NEDD8 is a small ubiquitin-like protein that cells attach to other proteins, most famously the cullins. Here it is the target of an 85-residue helical minibinder.

The site centers on a sheet face bearing the target's Arg42, Ile44, His68 and Val70. Around it lie loop residues Leu8 and Ser46 to Gln49, and a C-terminal stretch that includes Trp72, Ala73, Leu76, Leu78 and Tyr79.

Target sequence: MLIKVKTLTGKEIEIDIEPTDKVERIKERVEEKEGIPPQQQRLIYSGKQMNDEKTAADYKIQGGSVLHLVLWAVGLGLYQL

Starting binder: SLRRALRVLRRARRLFRREGSHRKLRDLLRREIEKHPFSDRIRRILNTMLAIVKIFVPPPESEDSHRFMLEEIGEYIAVIRAMMQ

Predicted structure:
């Protein structure tokens, strides 16, 4: 299913995932497109920070869902995206 | 400037601990950023914090969203303090 990852600058990244994919895997897909290490990423959906060990299905993510990408303040991303 | 930014973030943290409201936090940050002549670098940092707050407006408010926000404000305070050293 296709989902969108939106950055703080408004950039939208489209990734293809399965309901059984862990959040950790979602972060790897973002890395493939943007070069940002998963360790620097925080993903927020429906006002909740997503846990790496849970799946897309656990958060009820569907095709067309929008996730918010936030980088750790001390990492690479304070001034990116 | 850096001291001002630190005061703004500490005030924001106090407000959020007291009120637990992302909307009030957004309004405070917006007002303080607009009111004070920050350098471009500091303004960008504070505007990034503001953009994060906006993700949670409108709610739902939850223990998870509140814990996330307090941790985030603390991280930004640490960044500003590091720049002062």
């Amino acid at each position: 299913m296709l989902i969108k990852v939106k950055t703080l600058t408004g950039k939208e990244i489209e990734i293809d995932i399965e309901p059984t994919d862990k959040v950790e895997r979602i972060k790897e897909r973002v890395e493939e497109k943007e070069g940002i290490p998963p360790q620097q990423q925080r993903l927020i959906y429906s006002g909740k920070q997503m846990n790496d060990e849970k799946t897309a299905a656990d958060y009820k993510i569907q095709g067309g869902s929008v996730l918010h990408l936030v980088l750790w303040a001390v990492g690479l991303g304070l001034y990116q995206l | 400037s850096l001291r001002r930014a630190l005061r703004v973030l500490r005030r924001a943290r106090r407000l959020f601990r007291r009120e637990g409201s992302h909307r009030k936090l957004r309004d405070l940050l917006r007002r303080e950023i607009e009111k004070h002549p920050f350098s471009d670098r500091i303004r960008r940092i504070l505007n990034t914090m503001l953009a994060i707050v906006k993700i949670f407006v409108p709610p739902p408010e939850s223990e998870d969203s509140h814990r996330f926000m307090l941790e985030e404000i603390g991280e930004y305070i640490a960044v500003i303090r590091a720049m002062m050293q």

Every structure and every effect on binding described here is computed, not measured. Replacements are always in the binder, and each mutant is made from and compared with the baseline, the best design so far. The starting binder meets the target with its third and fourth helices.

Binder Thr48 grazes the target's Leu8, while binder Phe68 rests against the target's Arg42, Ile44 and Gln49. Are Thr48Phe and Phe68His together predicted to improve or worsen binding?

Result: They worsen it greatly. The mutant cannot be placed on the target with confidence. Added bulk at 48 or a more polar ring at 68 could be responsible, and the pair does not separate them.

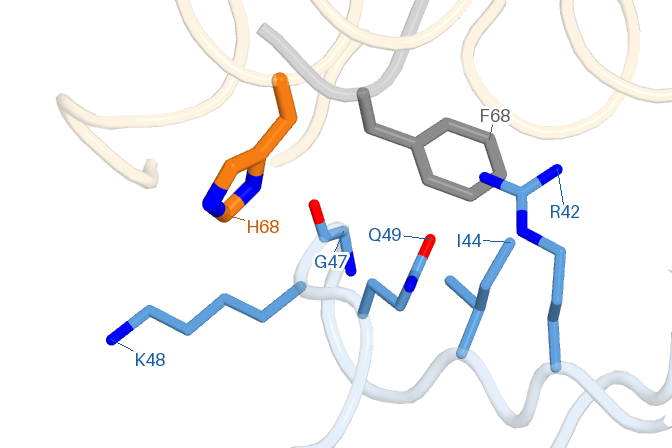
Phe68His beside target Arg42, Ile44 and Gln49, with the old side chain in gray, the new one in orange and target residues in blue. Dashes in these pictures mark polar contacts in a single prediction; the description keeps to bonds found in a majority of the models.

Ile45, in the binder's third helix, leans on the target's Leu78. Is Ile45Gln tolerated without loss of predicted affinity?

Result: No, affinity is lost. No reliable bound arrangement emerges. A polar amide may be a poor substitute for a hydrocarbon side chain in these surroundings.

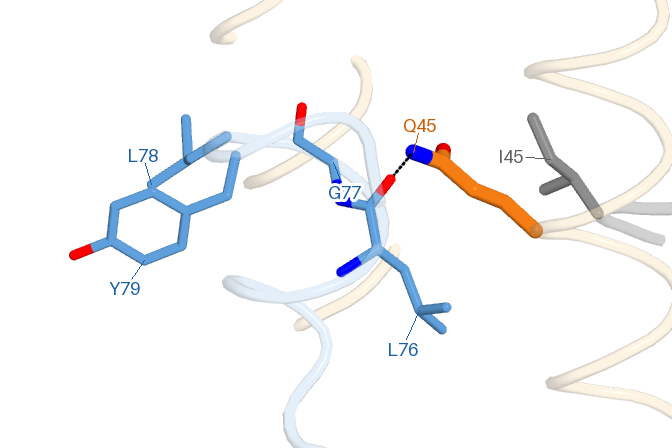
Ile45Gln with target Leu76, Leu78 and Tyr79.

Binder Phe68, in the fourth helix, covers the target's Ile44 and its neighbors Arg42 and Gln49. What is the predicted effect of Phe68Leu on binding?

Result: Negative. The binding mode becomes uncertain. Leucine is hydrophobic too, so the position probably depends on the size or flat face of the ring.

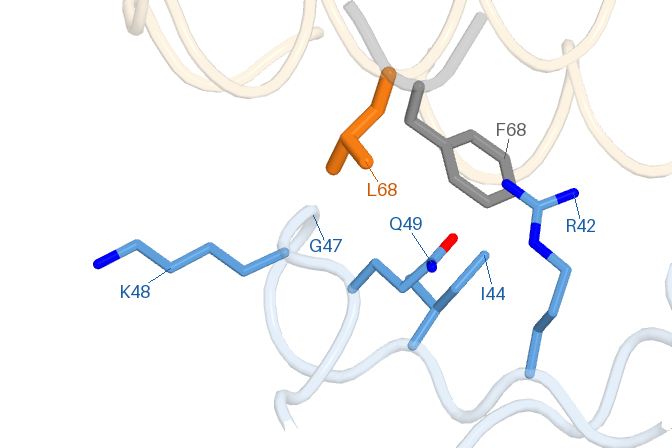
Phe68Leu with target Arg42, Ile44 and Gln49.

Glu75, in the binder's fourth helix, only brushes the target's Ala73 and Val74. What happens to predicted affinity when Glu75Phe is introduced?

Result: It falls sharply. With no dependable model of the complex, contacts cannot explain why. A bulky ring might crowd the target's C-terminal stretch where a flexible, polar side chain fits.

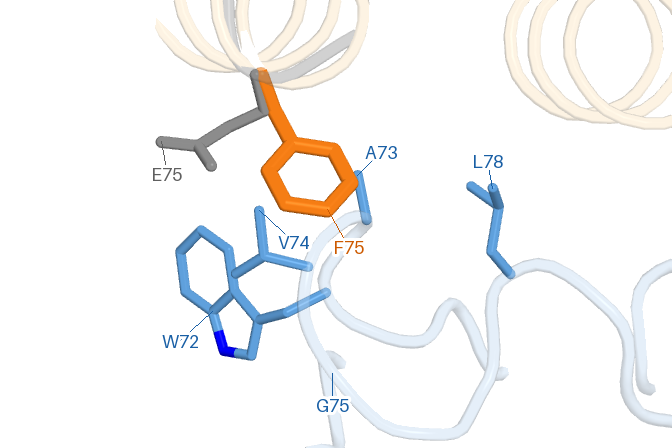
Glu75Phe laid onto the earlier design's pose, with target Trp72, Ala73 and Val74.

Ile55, in the binder's third helix, sits against the target's Ile44 and His68. Should we expect Ile55Leu to improve or worsen binding?

Result: It is predicted to worsen it, and the binder's placement is left in doubt. The two side chains are the same size but branch differently, which suggests that shape matters here.

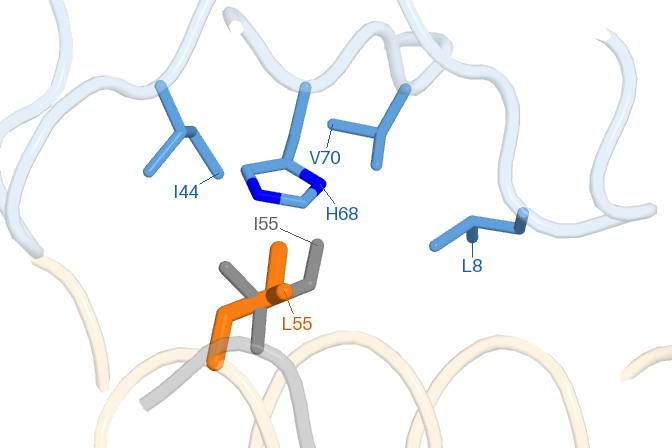
Ile55Leu with target Ile44, His68 and Val70.

Return to binder Phe68 and its contacts with the target's Arg42, Ile44 and Gln49. Is Phe68Tyr tolerated in the prediction?

Result: No, affinity drops, and no trustworthy complex forms. The ring survives, so the added hydroxyl may lack either room or a hydrogen-bond partner.

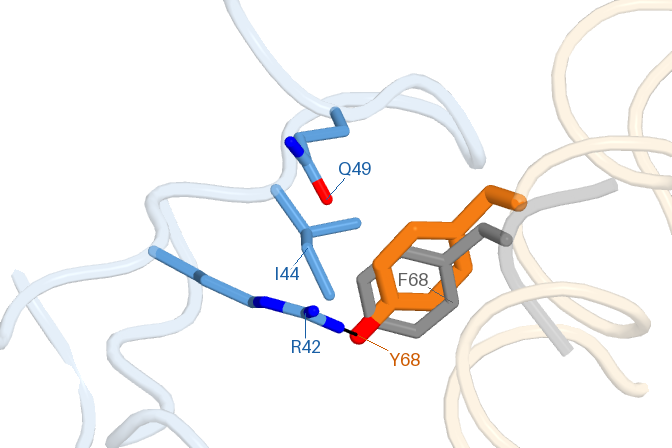
Phe68Tyr with target Arg42, Ile44 and Gln49.

Binder Arg41, in the third helix, has no lasting contact with the target, whereas binder Glu72, in the fourth, forms a salt bridge with the target's Arg42. What is the computed effect of Arg41Asn with Glu72Lys?

Result: Negative. The mutant finds no convincing position on the target. Lysine would bring a positive charge close to Arg42, a plausible source of repulsion, though Arg41Asn may contribute.

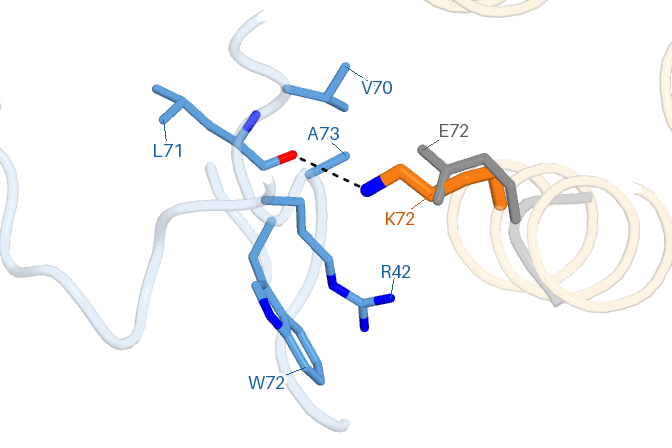
Glu72Lys with target Arg42, Val70 and Ala73.

Phe56, in the binder's third helix, lies against the target's Ile44 and Gly47. What happens to expected affinity with Phe56Tyr?

Result: It falls steeply, and the bound arrangement is unresolved. Glycine lets a ring come very close to the backbone, perhaps leaving no space for a hydroxyl.

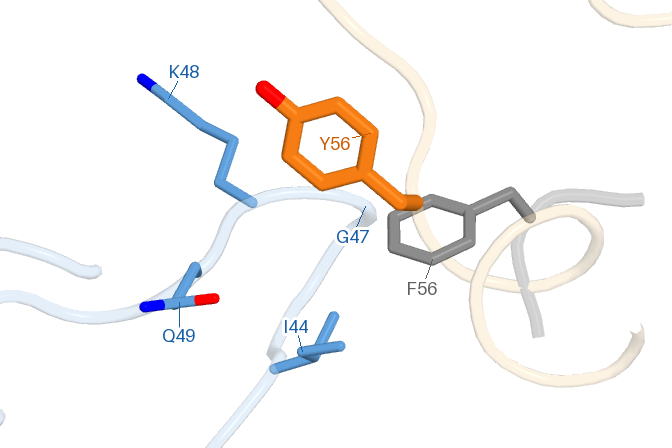
Phe56Tyr with target Ile44 and Gly47.

Binder Ile55 touches the target's Ile44 and His68, and binder Glu72 pairs with the target's Arg42. Do Ile55Val and Glu72Asp improve or worsen modelled binding?

Result: They worsen it greatly. The complex is no longer predicted with confidence. Each replacement keeps the chemistry but removes a carbon, so lost reach is a possible cause at either position.

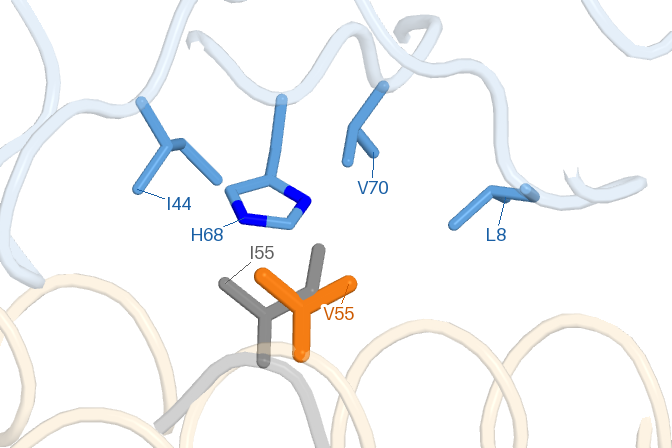
Ile55Val with target Ile44, His68 and Val70.

Consider binder Ile45 again, next to the target's Leu78. Is Ile45Leu tolerated without loss of predicted affinity?

Result: Yes, with affinity about unchanged, and the baseline stays as it is. Leu45 keeps no steady hold on the target, but binder Thr48 now meets target Leu76 and binder Glu75 meets target Trp72. Since leucine passes where glutamine does not, hydrophobic character may matter more than the Leu78 contact itself.

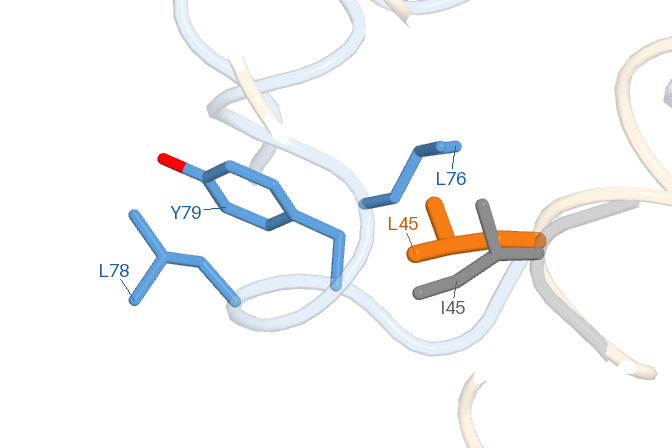
Ile45Leu with target Leu76, Leu78 and Tyr79.

Pro59 lies in the loop after the binder's third helix and makes no consistent contact with the target. What is the predicted effect of Pro59Tyr?

Result: Positive, and strongly so. This mutant becomes the baseline. Tyr59 lies against the target's Ser46 and Gly47, where a flat ring probably suits the exposed turn. Farther off, binder Glu71 and Glu75 meet target Trp72, and Glu75 hydrogen-bonds to the backbone of target Ala73, so the whole binder may be better seated.

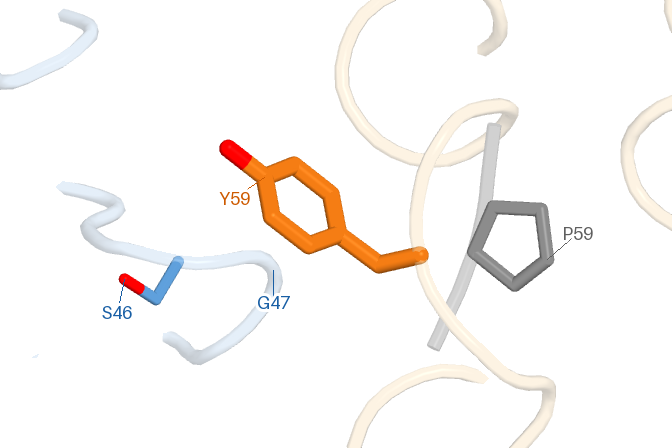
Pro59Tyr with target Ser46 and Gly47.

Binder Tyr59 now covers the target's Ser46 and Gly47. What happens to computed affinity when Tyr59His is introduced?

Result: It holds about steady, and the baseline keeps tyrosine. Histidine touches the same residues, although binder Glu75 loses its hydrogen bond to target Ala73. The turn seems to accept either ring, with no special need for tyrosine's hydroxyl.

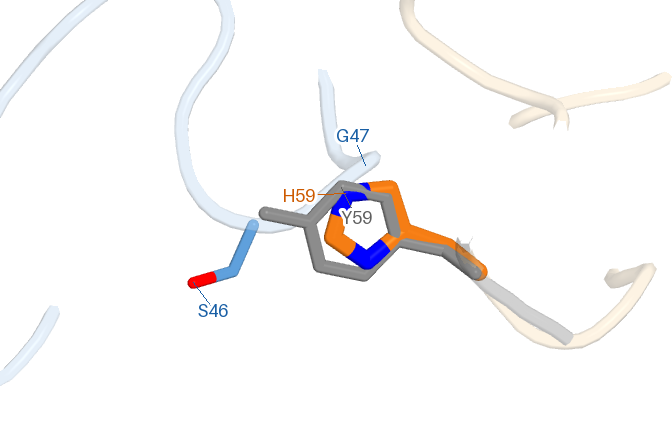
Tyr59His with target Ser46 and Gly47.

Binder Phe56 still spans the target's Ile44 and Gly47. Is Phe56Met predicted to improve or worsen binding?

Result: It worsens it. Methionine keeps the contact with Gly47 but loses Ile44. A slim, flexible chain apparently cannot cover the same surface as the ring.

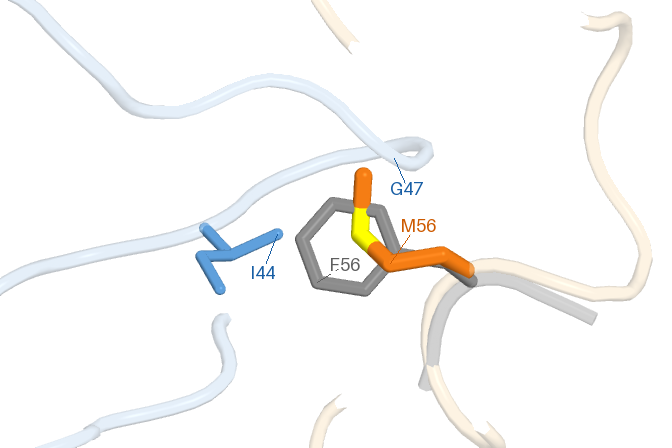
Phe56Met with target Ile44 and Gly47.

Binder Glu72 makes its salt bridge with the target's Arg42. Is Glu72Ile tolerated without loss of expected affinity?

Result: Yes, and predicted affinity even improves, so Ile72 joins the baseline. It only skims the target's Arg42 and Val70, while binder Glu75 settles against target Ala73. The salt bridge from position 72 is dispensable in this design. Isoleucine's light contacts hardly explain the gain, though an uncharged side chain may be easier to bury beside Val70.

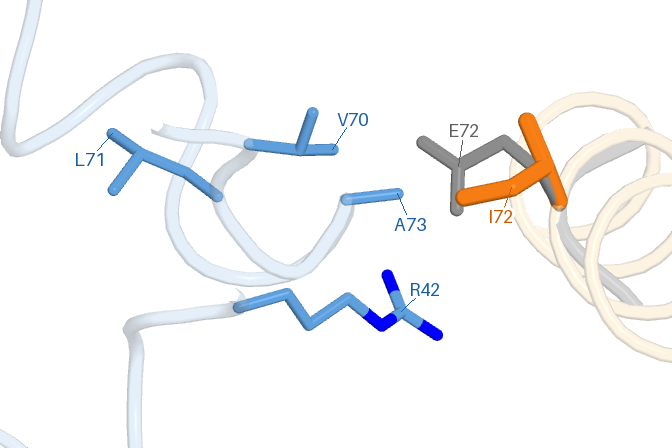
Glu72Ile with target Arg42, Val70 and Ala73.

In the binder's fourth helix, Asp64 has no stable target contact and Val79 touches the target's Ala73. What is the modelled effect of Asp64Asn with Val79Trp on binding?

Result: Positive, and both are carried into the baseline. Asn64 rests on target Lys48 and hydrogen-bonds to the backbone of target Gln49. Trp79 spreads across the target's Ala73, Leu76, Leu78 and Tyr79, and binder Phe68 adds a contact with target Val70. An amide suits backbone hydrogen bonding and a large ring suits a broad hydrophobic patch, but the credit cannot be divided.

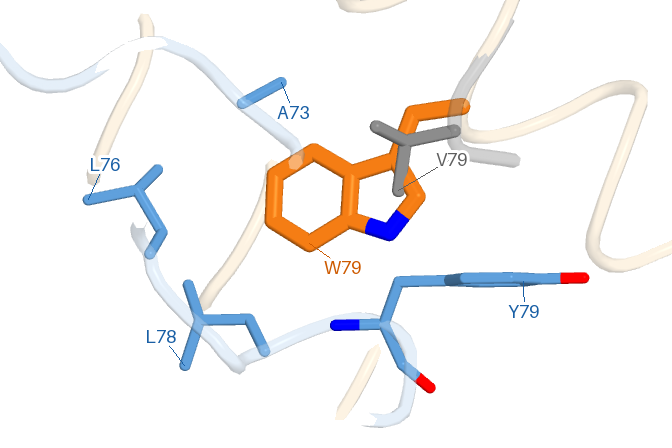
Val79Trp with target Ala73, Leu76, Leu78 and Tyr79.

Binder Asn64 engages the target's Lys48 and Gln49, and binder Phe68 its Arg42, Ile44, Gln49 and Val70. What happens to predicted affinity with Asn64Asp and Phe68Leu?

Result: It falls sharply. Asp64 drops out of steady contact, Leu68 retains only Arg42 and Gln49, and binder Ile55 also loses target Ile44. Uncovering this hydrophobic center is a likely cause, consistent with the earlier Phe68Leu mutant, but the lost hydrogen bond may add to it.

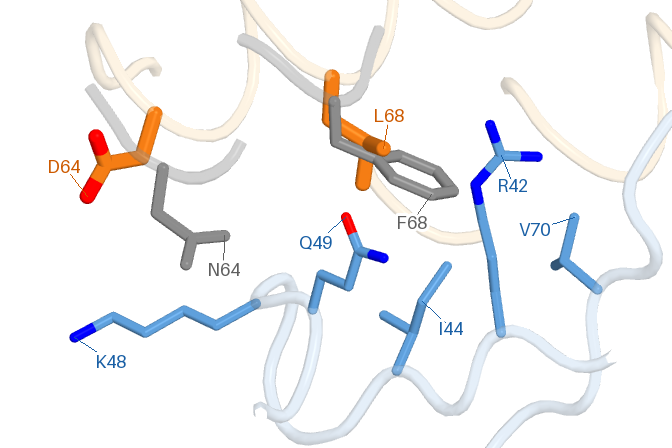
Phe68Leu and Asn64Asp with target Arg42, Ile44, Lys48, Gln49 and Val70.

Binder Phe56 contacts the target's Ile44 and Gly47, while binder Trp79 covers its Ala73, Leu76, Leu78 and Tyr79. Do Phe56Thr and Trp79Leu improve or worsen computed binding?

Result: They worsen it greatly. Thr56 reaches only Gly47, and Leu79 only Ala73. Binder Ile52, Ile55 and Asn64 lose their packing on target Leu8, Ile44 and Lys48, respectively, while binder Ala51, Ile72 and Tyr76 pick up target Leu8, Arg42 and Ala73. Removing both rings seems to shift the binder, and neither replacement alone can be blamed.

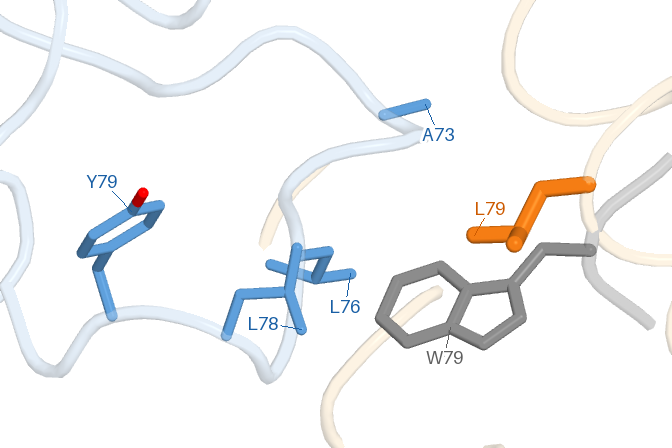
Trp79Leu with target Ala73, Leu76, Leu78 and Tyr79.

In the baseline, binder Glu75 forms a salt bridge with target Arg42, lies against target Trp72 and Ala73, and hydrogen-bonds to the Ala73 backbone. Binder Phe56 remains on the target's Ile44 and Gly47. Are Phe56Ala and Glu75Gln tolerated in the prediction?

Result: No, much affinity is lost, and the mutant has no reliable placement. Alanine removes the ring and glutamine removes the charge, and either could account for the loss.

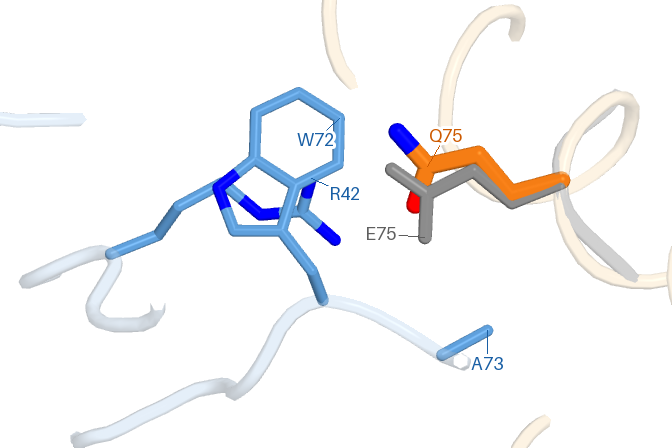
Glu75Gln laid onto the earlier design's pose, with target Arg42, Trp72 and Ala73.

The best design overall carries Pro59Tyr, Asp64Asn, Glu72Ile and Val79Trp. It is predicted to bind far better than the starting binder, with a confidently modelled interface.

Final binder: SLRRALRVLRRARRLFRREGSHRKLRDLLRREIEKHPFSDRIRRILNTMLAIVKIFVPYPESENSHRFMLEIIGEYIAWIRAMMQ

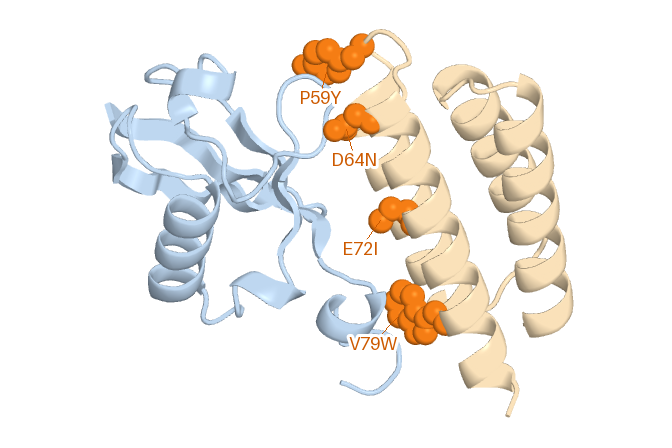
The whole final complex, with the target in pale blue, the binder in pale orange and side chains that differ from the start as orange spheres.

What does this target want from a binder? The predictions favor close hydrophobic cover of its sheet face. Binder Ile52 lies on target Leu8 and Val70, binder Ile55 on target Ile44 and His68, and binder Phe56 and Phe68 converge on target Ile44. Shape appears to count: leucine at 55, methionine or tyrosine at 56, and leucine or tyrosine at 68 are each disfavored.

Around that center, the predictions favor a ring at binder position 59, tyrosine or histidine, against the target's Ser46 and Gly47. They also favor Asn64 and Trp79 as a pair, the amide reaching the target's Gln49 backbone and the indole covering its hydrophobic C-terminal patch.

In the final model, binder Glu71 and Glu75 both pair with target Arg42 and rest on target Trp72, while isoleucine is preferred to glutamate at binder position 72. The predictions argue against phenylalanine at binder position 75 and glutamine at 45, and above all against shrinking the binder's rings over the target's Ile44 or adding hydroxyls to them.